The surface that this binder came to cover is a helical face of a sigma-70 family RNA polymerase sigma factor from Clostridium, where nonpolar side chains lie among polar and charged ones. The binder was a nanobody, numbered here sequentially along its chain rather than by an antibody scheme. Every structure and every verdict on binding came from prediction, and none from measurement.

Target sequence: MNNIKLKILNFKCNDEDYLINKAIYGDKQSFSELIKKHKGYLYRTAYSYVKNEDYALEILQECTYRALLNIGKLKNSNYFKTWITRIIINCSIDFINKDSKVVQFNDEVVTNYEEAYLEEKLDLYNAMIC

Starting nanobody: QVQLQESGGGLVQPGGSLRLSCAASGSRSPDELFGWYRQTPGNQRELVATIFTPYLLMYADSLKGRFTISRENAENTVYLQMNSLKPEDTAIYYCKYYREVSDTYLADYWGQGTQVTVSS

The first mutant combined L57P in the binder's CDR2 loop with T104G in CDR3. The starting design could not be placed reliably on the target, so the old residues had no assignable contacts. The variant was predicted to bind less strongly than the start. Its placement was also uncertain, leaving no contacts to explain the loss, although proline and glycine can both disturb a backbone.

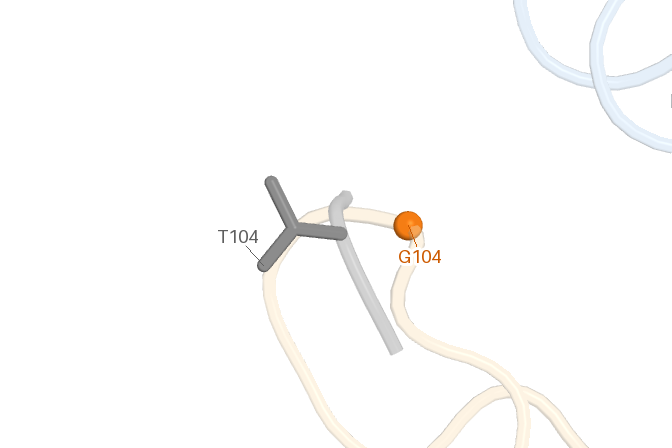
T104G, with the old binder laid onto the new pose, the old side chain gray and the new one orange; target residues, blue in other close-ups, are too distant to be drawn. The close-ups each come from a single predicted structure, whose polar contacts are dashed; the text goes by what most predictions agree on, which may be fewer bonds.

The second mutant paired L57P with Y105V in CDR3, again with no known contacts beforehand. For predicted binding, the pair was harmful. No reliable pose emerged. The proline common to both mutants was a possible cause, but it was never tried alone.

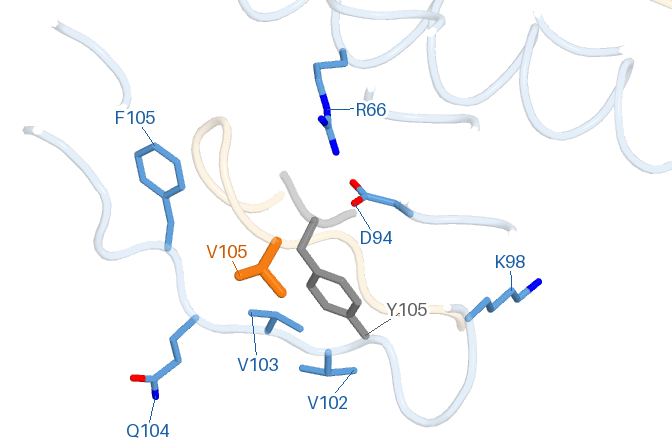
Y105V, with target residues including R66, D94 and F105.

Next came E100Q and T104N, both in CDR3 of the still unplaced starting design. In this mutant, computed binding was enhanced, and it became the best design so far. A definite pose appeared, with Q100 resting against target L69 and N104 making no lasting contact. Removing a negative charge beside a leucine may have helped, though the effects of the two changes could not be separated.

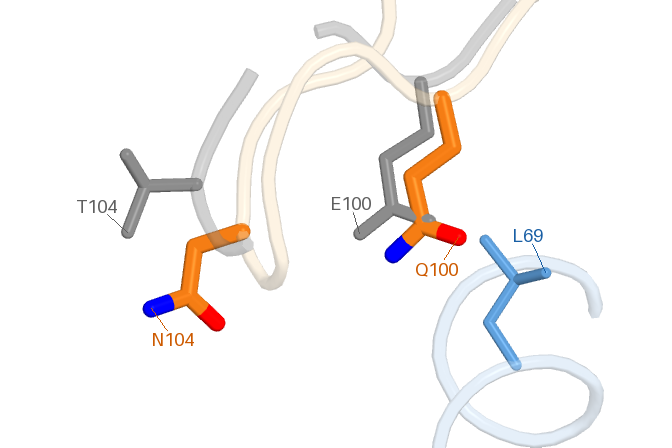
E100Q and T104N with target L69, the old binder laid onto the new pose.

Y55M and Y59E were then made in CDR2. Binder Y55 had lain against target Q29 and formed a backbone hydrogen bond to K36, while Y59 had only grazed target L57. With these changes in place, the target was predicted to be engaged far worse than by the best design so far. The pose became uncertain. The loss of either aromatic ring, or the added charge, could have been responsible.

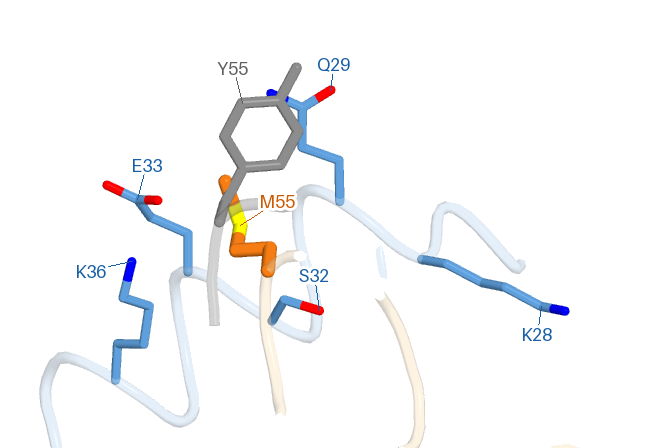
Y55M, with target K28, Q29, S32, E33 and K36.

Another mutant replaced two leucines through L56I and L106N. In CDR2, L56 had nestled among target S32, I35 and K36; in CDR3, L106 had touched target E62 and Y65. Modelled binding strength was far lower than for the best design so far, and the binder could no longer be placed. Isoleucine branches closer to the backbone and asparagine is polar, so either might have spoiled a close fit.

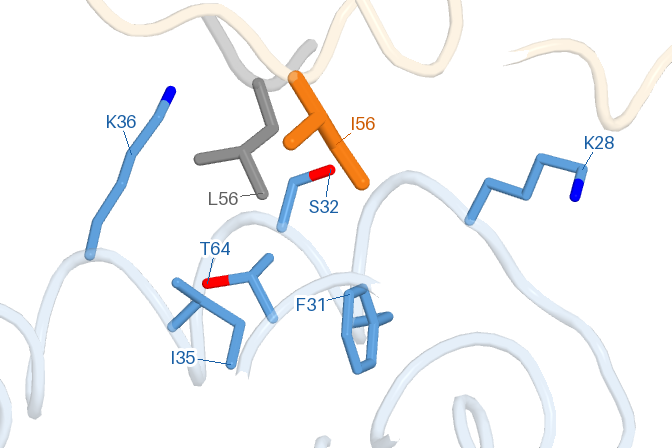
L56I laid onto the earlier design's pose, with target residues including S32, I35 and K36.

M58T and Q100M altered a CDR2 methionine that touched target L60 and T64, and the glutamine beside target L69. This variant was expected to bind much less strongly. It had no dependable pose. Threonine may have been too short or awkwardly branched, or position 100 may have needed its polar amide.

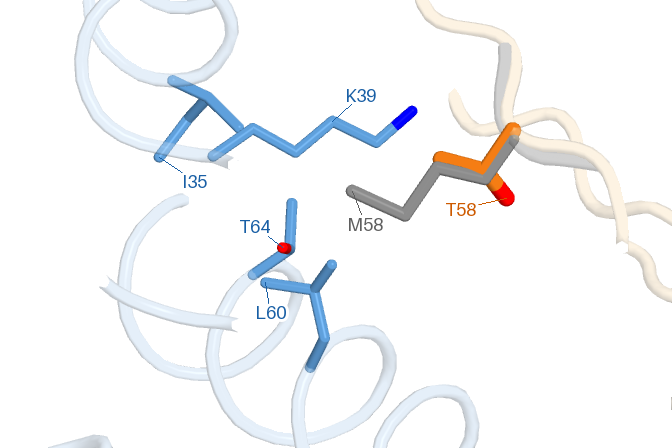
M58T laid onto the earlier design's pose, with target I35, K39, L60 and T64.

T50I and D103S changed two polar residues. In CDR2, T50 had lain against target Q61 and hydrogen bonded to it, while D103 in CDR3 had formed a salt bridge with target K73. For computed binding, the combination was very harmful, and no trustworthy placement remained. Isoleucine lacks a hydroxyl and serine lacks a charge, so the loss of either interaction was a plausible cause.

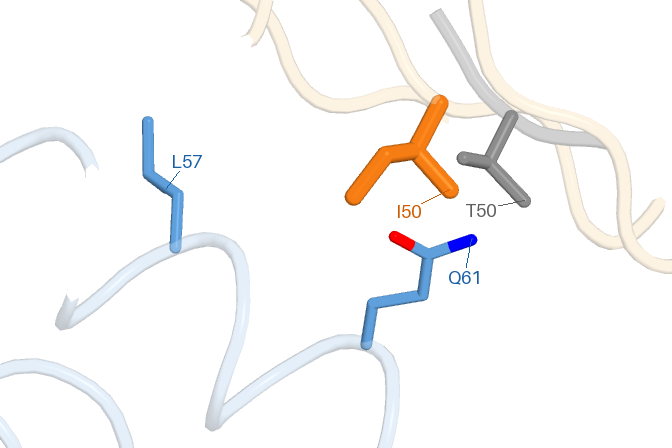
T50I, with target L57 and Q61.

Y55K was tried with Y98W, changing the binder tyrosine beside target Q29 and K36 and a CDR3 tyrosine that leaned on target Y65. In this mutant, predicted binding was greatly diminished. The pose was unresolved. Lysine might have been repelled by target K28 and K36, and tryptophan might have been too bulky.

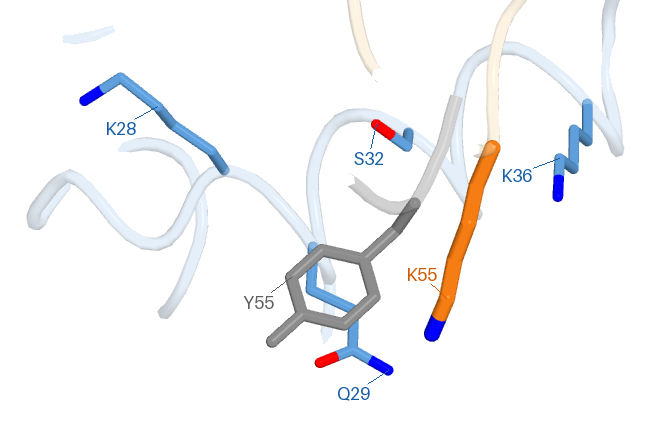
Y55K, with target K28, Q29, S32 and K36.

Y55E and M58N revisited the CDR2 residues that met target Q29 and K36, and target L60 and T64, respectively. With both in place, modelled engagement was far worse than for the best design so far, again without a credible pose. Neutral, positive and negative replacements for binder Y55 had now all accompanied large losses. This suggested a need for the tyrosine itself, though each had come with a second change.

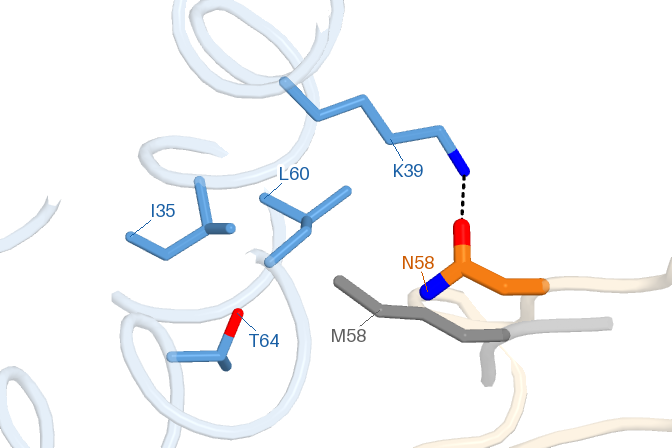
M58N, with target I35, K39, L60 and T64.

M58L and Y98K replaced the methionine on target L60 and T64 and the tyrosine on target Y65. Predicted binding strength was higher than for the best design so far, and both changes were carried forward. L58 now lay against target Q61, while binder K98 kept the contact with Y65 and added a salt bridge to target E62. Lysine can lay its hydrocarbon stem along a ring and offer its charged tip to an acid. That may explain the gain, although the leucine could also have contributed.

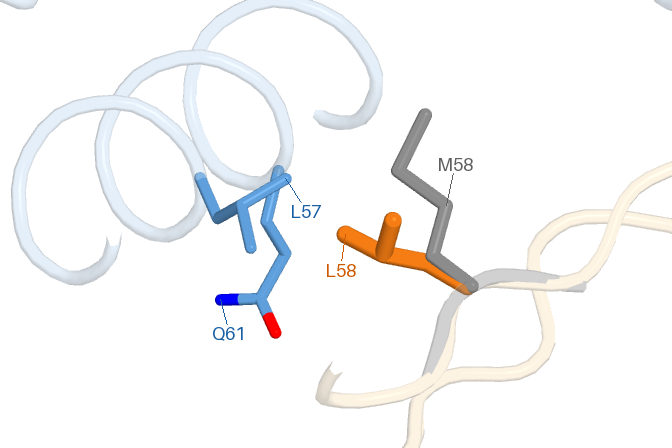
M58L with target L57 and Q61, the old binder laid onto the new pose.

L56Y was made alone, at the leucine among target S32, I35 and K36. The variant was predicted to bind far less strongly. Tyrosine kept all those neighbours and also reached target T64, so lost contacts did not account for the result. Its large, hydroxyl-tipped ring may have fitted poorly in a space suited to leucine.

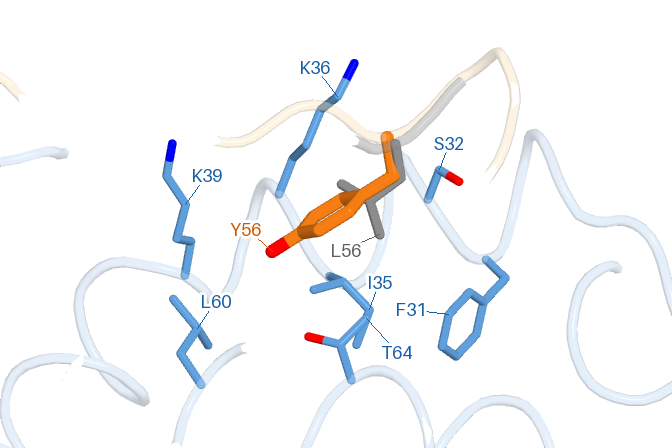
L56Y, with target residues including S32, I35, K36 and T64.

L56F changed the same leucine, together with D108R at a CDR3 position that had no persistent target contact. For modelled binding, the pair was harmful. The binder shifted, and F56 touched target S32, I35 and T64 but not K36. R108 formed a salt bridge with target E62 and touched Y117, but also approached the target's positive R66 and K98. Binder D31 and K98 gained hydrogen bonds to target Y65 and Q61, respectively, while binder T53 lost target L68. Charge repulsion, or again a ring at position 56, may have outweighed the new bonds.

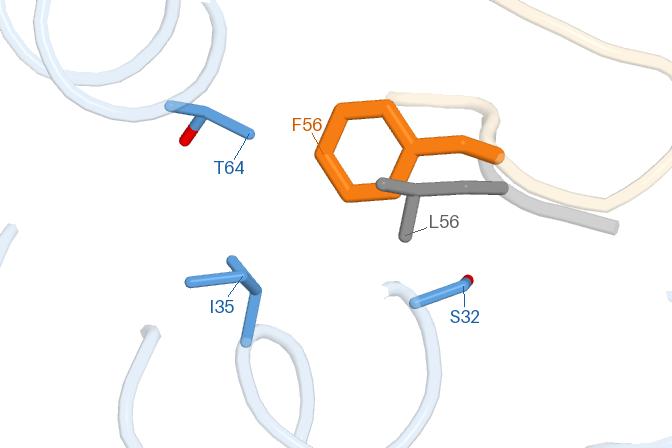
L56F with target S32, I35 and T64, the old binder laid onto the new pose.

Y55F and L58I followed. In the best design so far, binder Y55 touched target K28 and Q29 and made its backbone bond to K36, and L58 touched target Q61. In this mutant, computed binding was sharply diminished. F55 retained only Q29, and I58 had no stable contact, although binder D31 gained a backbone hydrogen bond to target Y65. The tyrosine hydroxyl, the shape of leucine, or both apparently helped to seat CDR2.

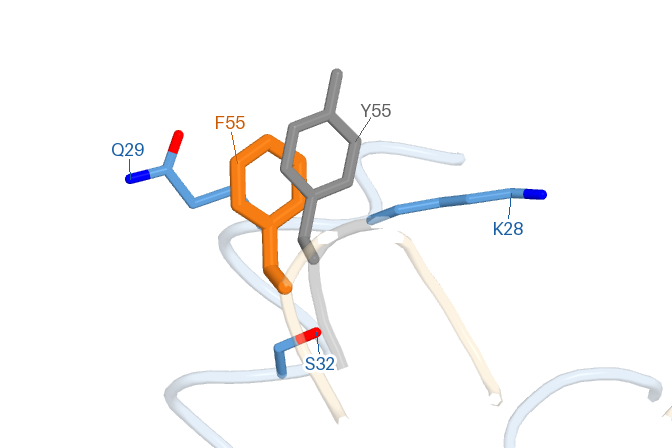
Y55F with target K28, Q29 and S32, the old binder laid onto the new pose.

L33I in CDR1 was combined with F52M in CDR2. L33 had touched target Y65, L68 and L69, and F52 had covered target Q61, T64 and Y65. With these changes in place, predicted engagement was far worse than for the best design so far. I33 kept only Y65 and M52 only T64, so thinner packing along this helix was the likely cause.

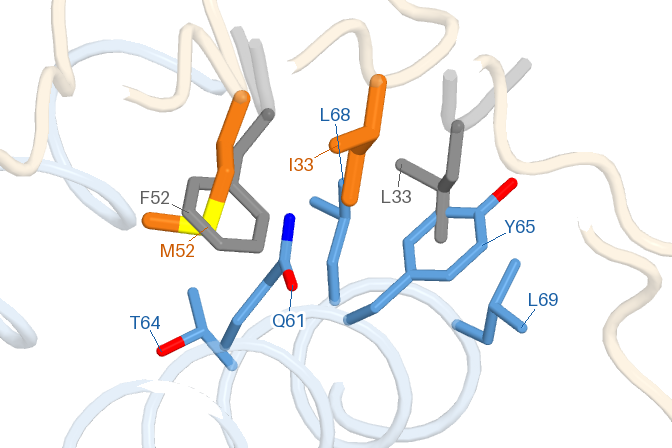
F52M and L33I, with target Q61, T64, Y65, L68 and L69.

E32S changed a CDR1 glutamate that had made no consistent contact with the target. Computed binding strength was far higher than for the best design so far, and the change was kept. The new serine only brushed target Y65. Elsewhere, however, binder D31 gained a backbone hydrogen bond to Y65, L58 reached target L57, and binder K96 hydrogen bonded to target Q61. The benefit was probably indirect, with a smaller, uncharged residue letting the surrounding loops settle against the helix.

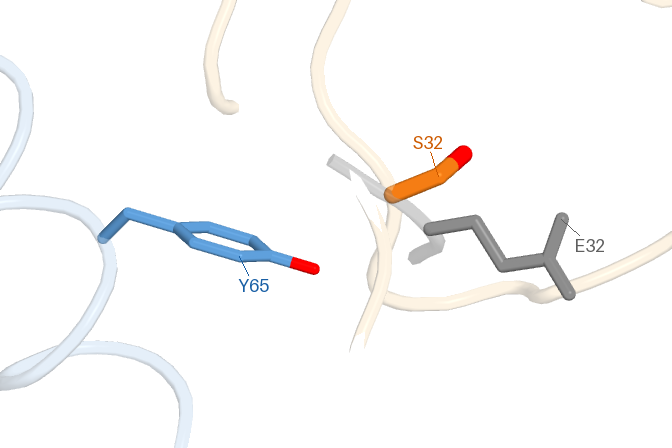
E32S, with target Y65.

The best design overall carried E32S, M58L, Y98K, E100Q and T104N. It had a confidently modelled interface and was predicted to bind far better than the start.

Final nanobody: QVQLQESGGGLVQPGGSLRLSCAASGSRSPDSLFGWYRQTPGNQRELVATIFTPYLLLYADSLKGRFTISRENAENTVYLQMNSLKPEDTAIYYCKYKRQVSDNYLADYWGQGTQVTVSS

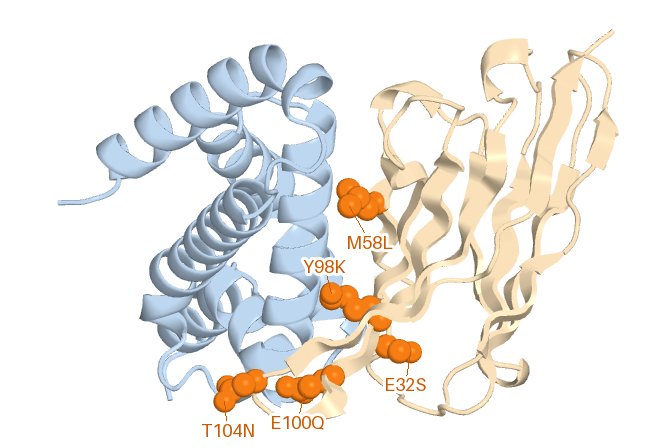
The whole final complex, with the target pale blue, the binder pale orange and the side chains that differ from the start shown as orange spheres.

Taken together, the predictions favored a binder that covered target Y65 and its neighbours with L33, F52 and L106, and offered hydrogen bonds to target Q61 from T50, K96 and framework Y37. On the target's other helix, they favored a binder tyrosine at position 55 beside K28 and Q29, and a leucine at 56 against I35. They also favored leucine at 58, lysine at 98 facing target E62, glutamine at 100 beside target L69, and a small neutral residue at 32. Of the retained changes, only E32S was tested alone.

The predictions disfavored aromatic rings at binder position 56 and every mutant that replaced binder Y55. Mutants that put isoleucine in place of leucine at 33, 56 or 58 also fared much worse, though always alongside a second change. On this surface, a well-matched side-chain shape appeared to matter more than an added contact.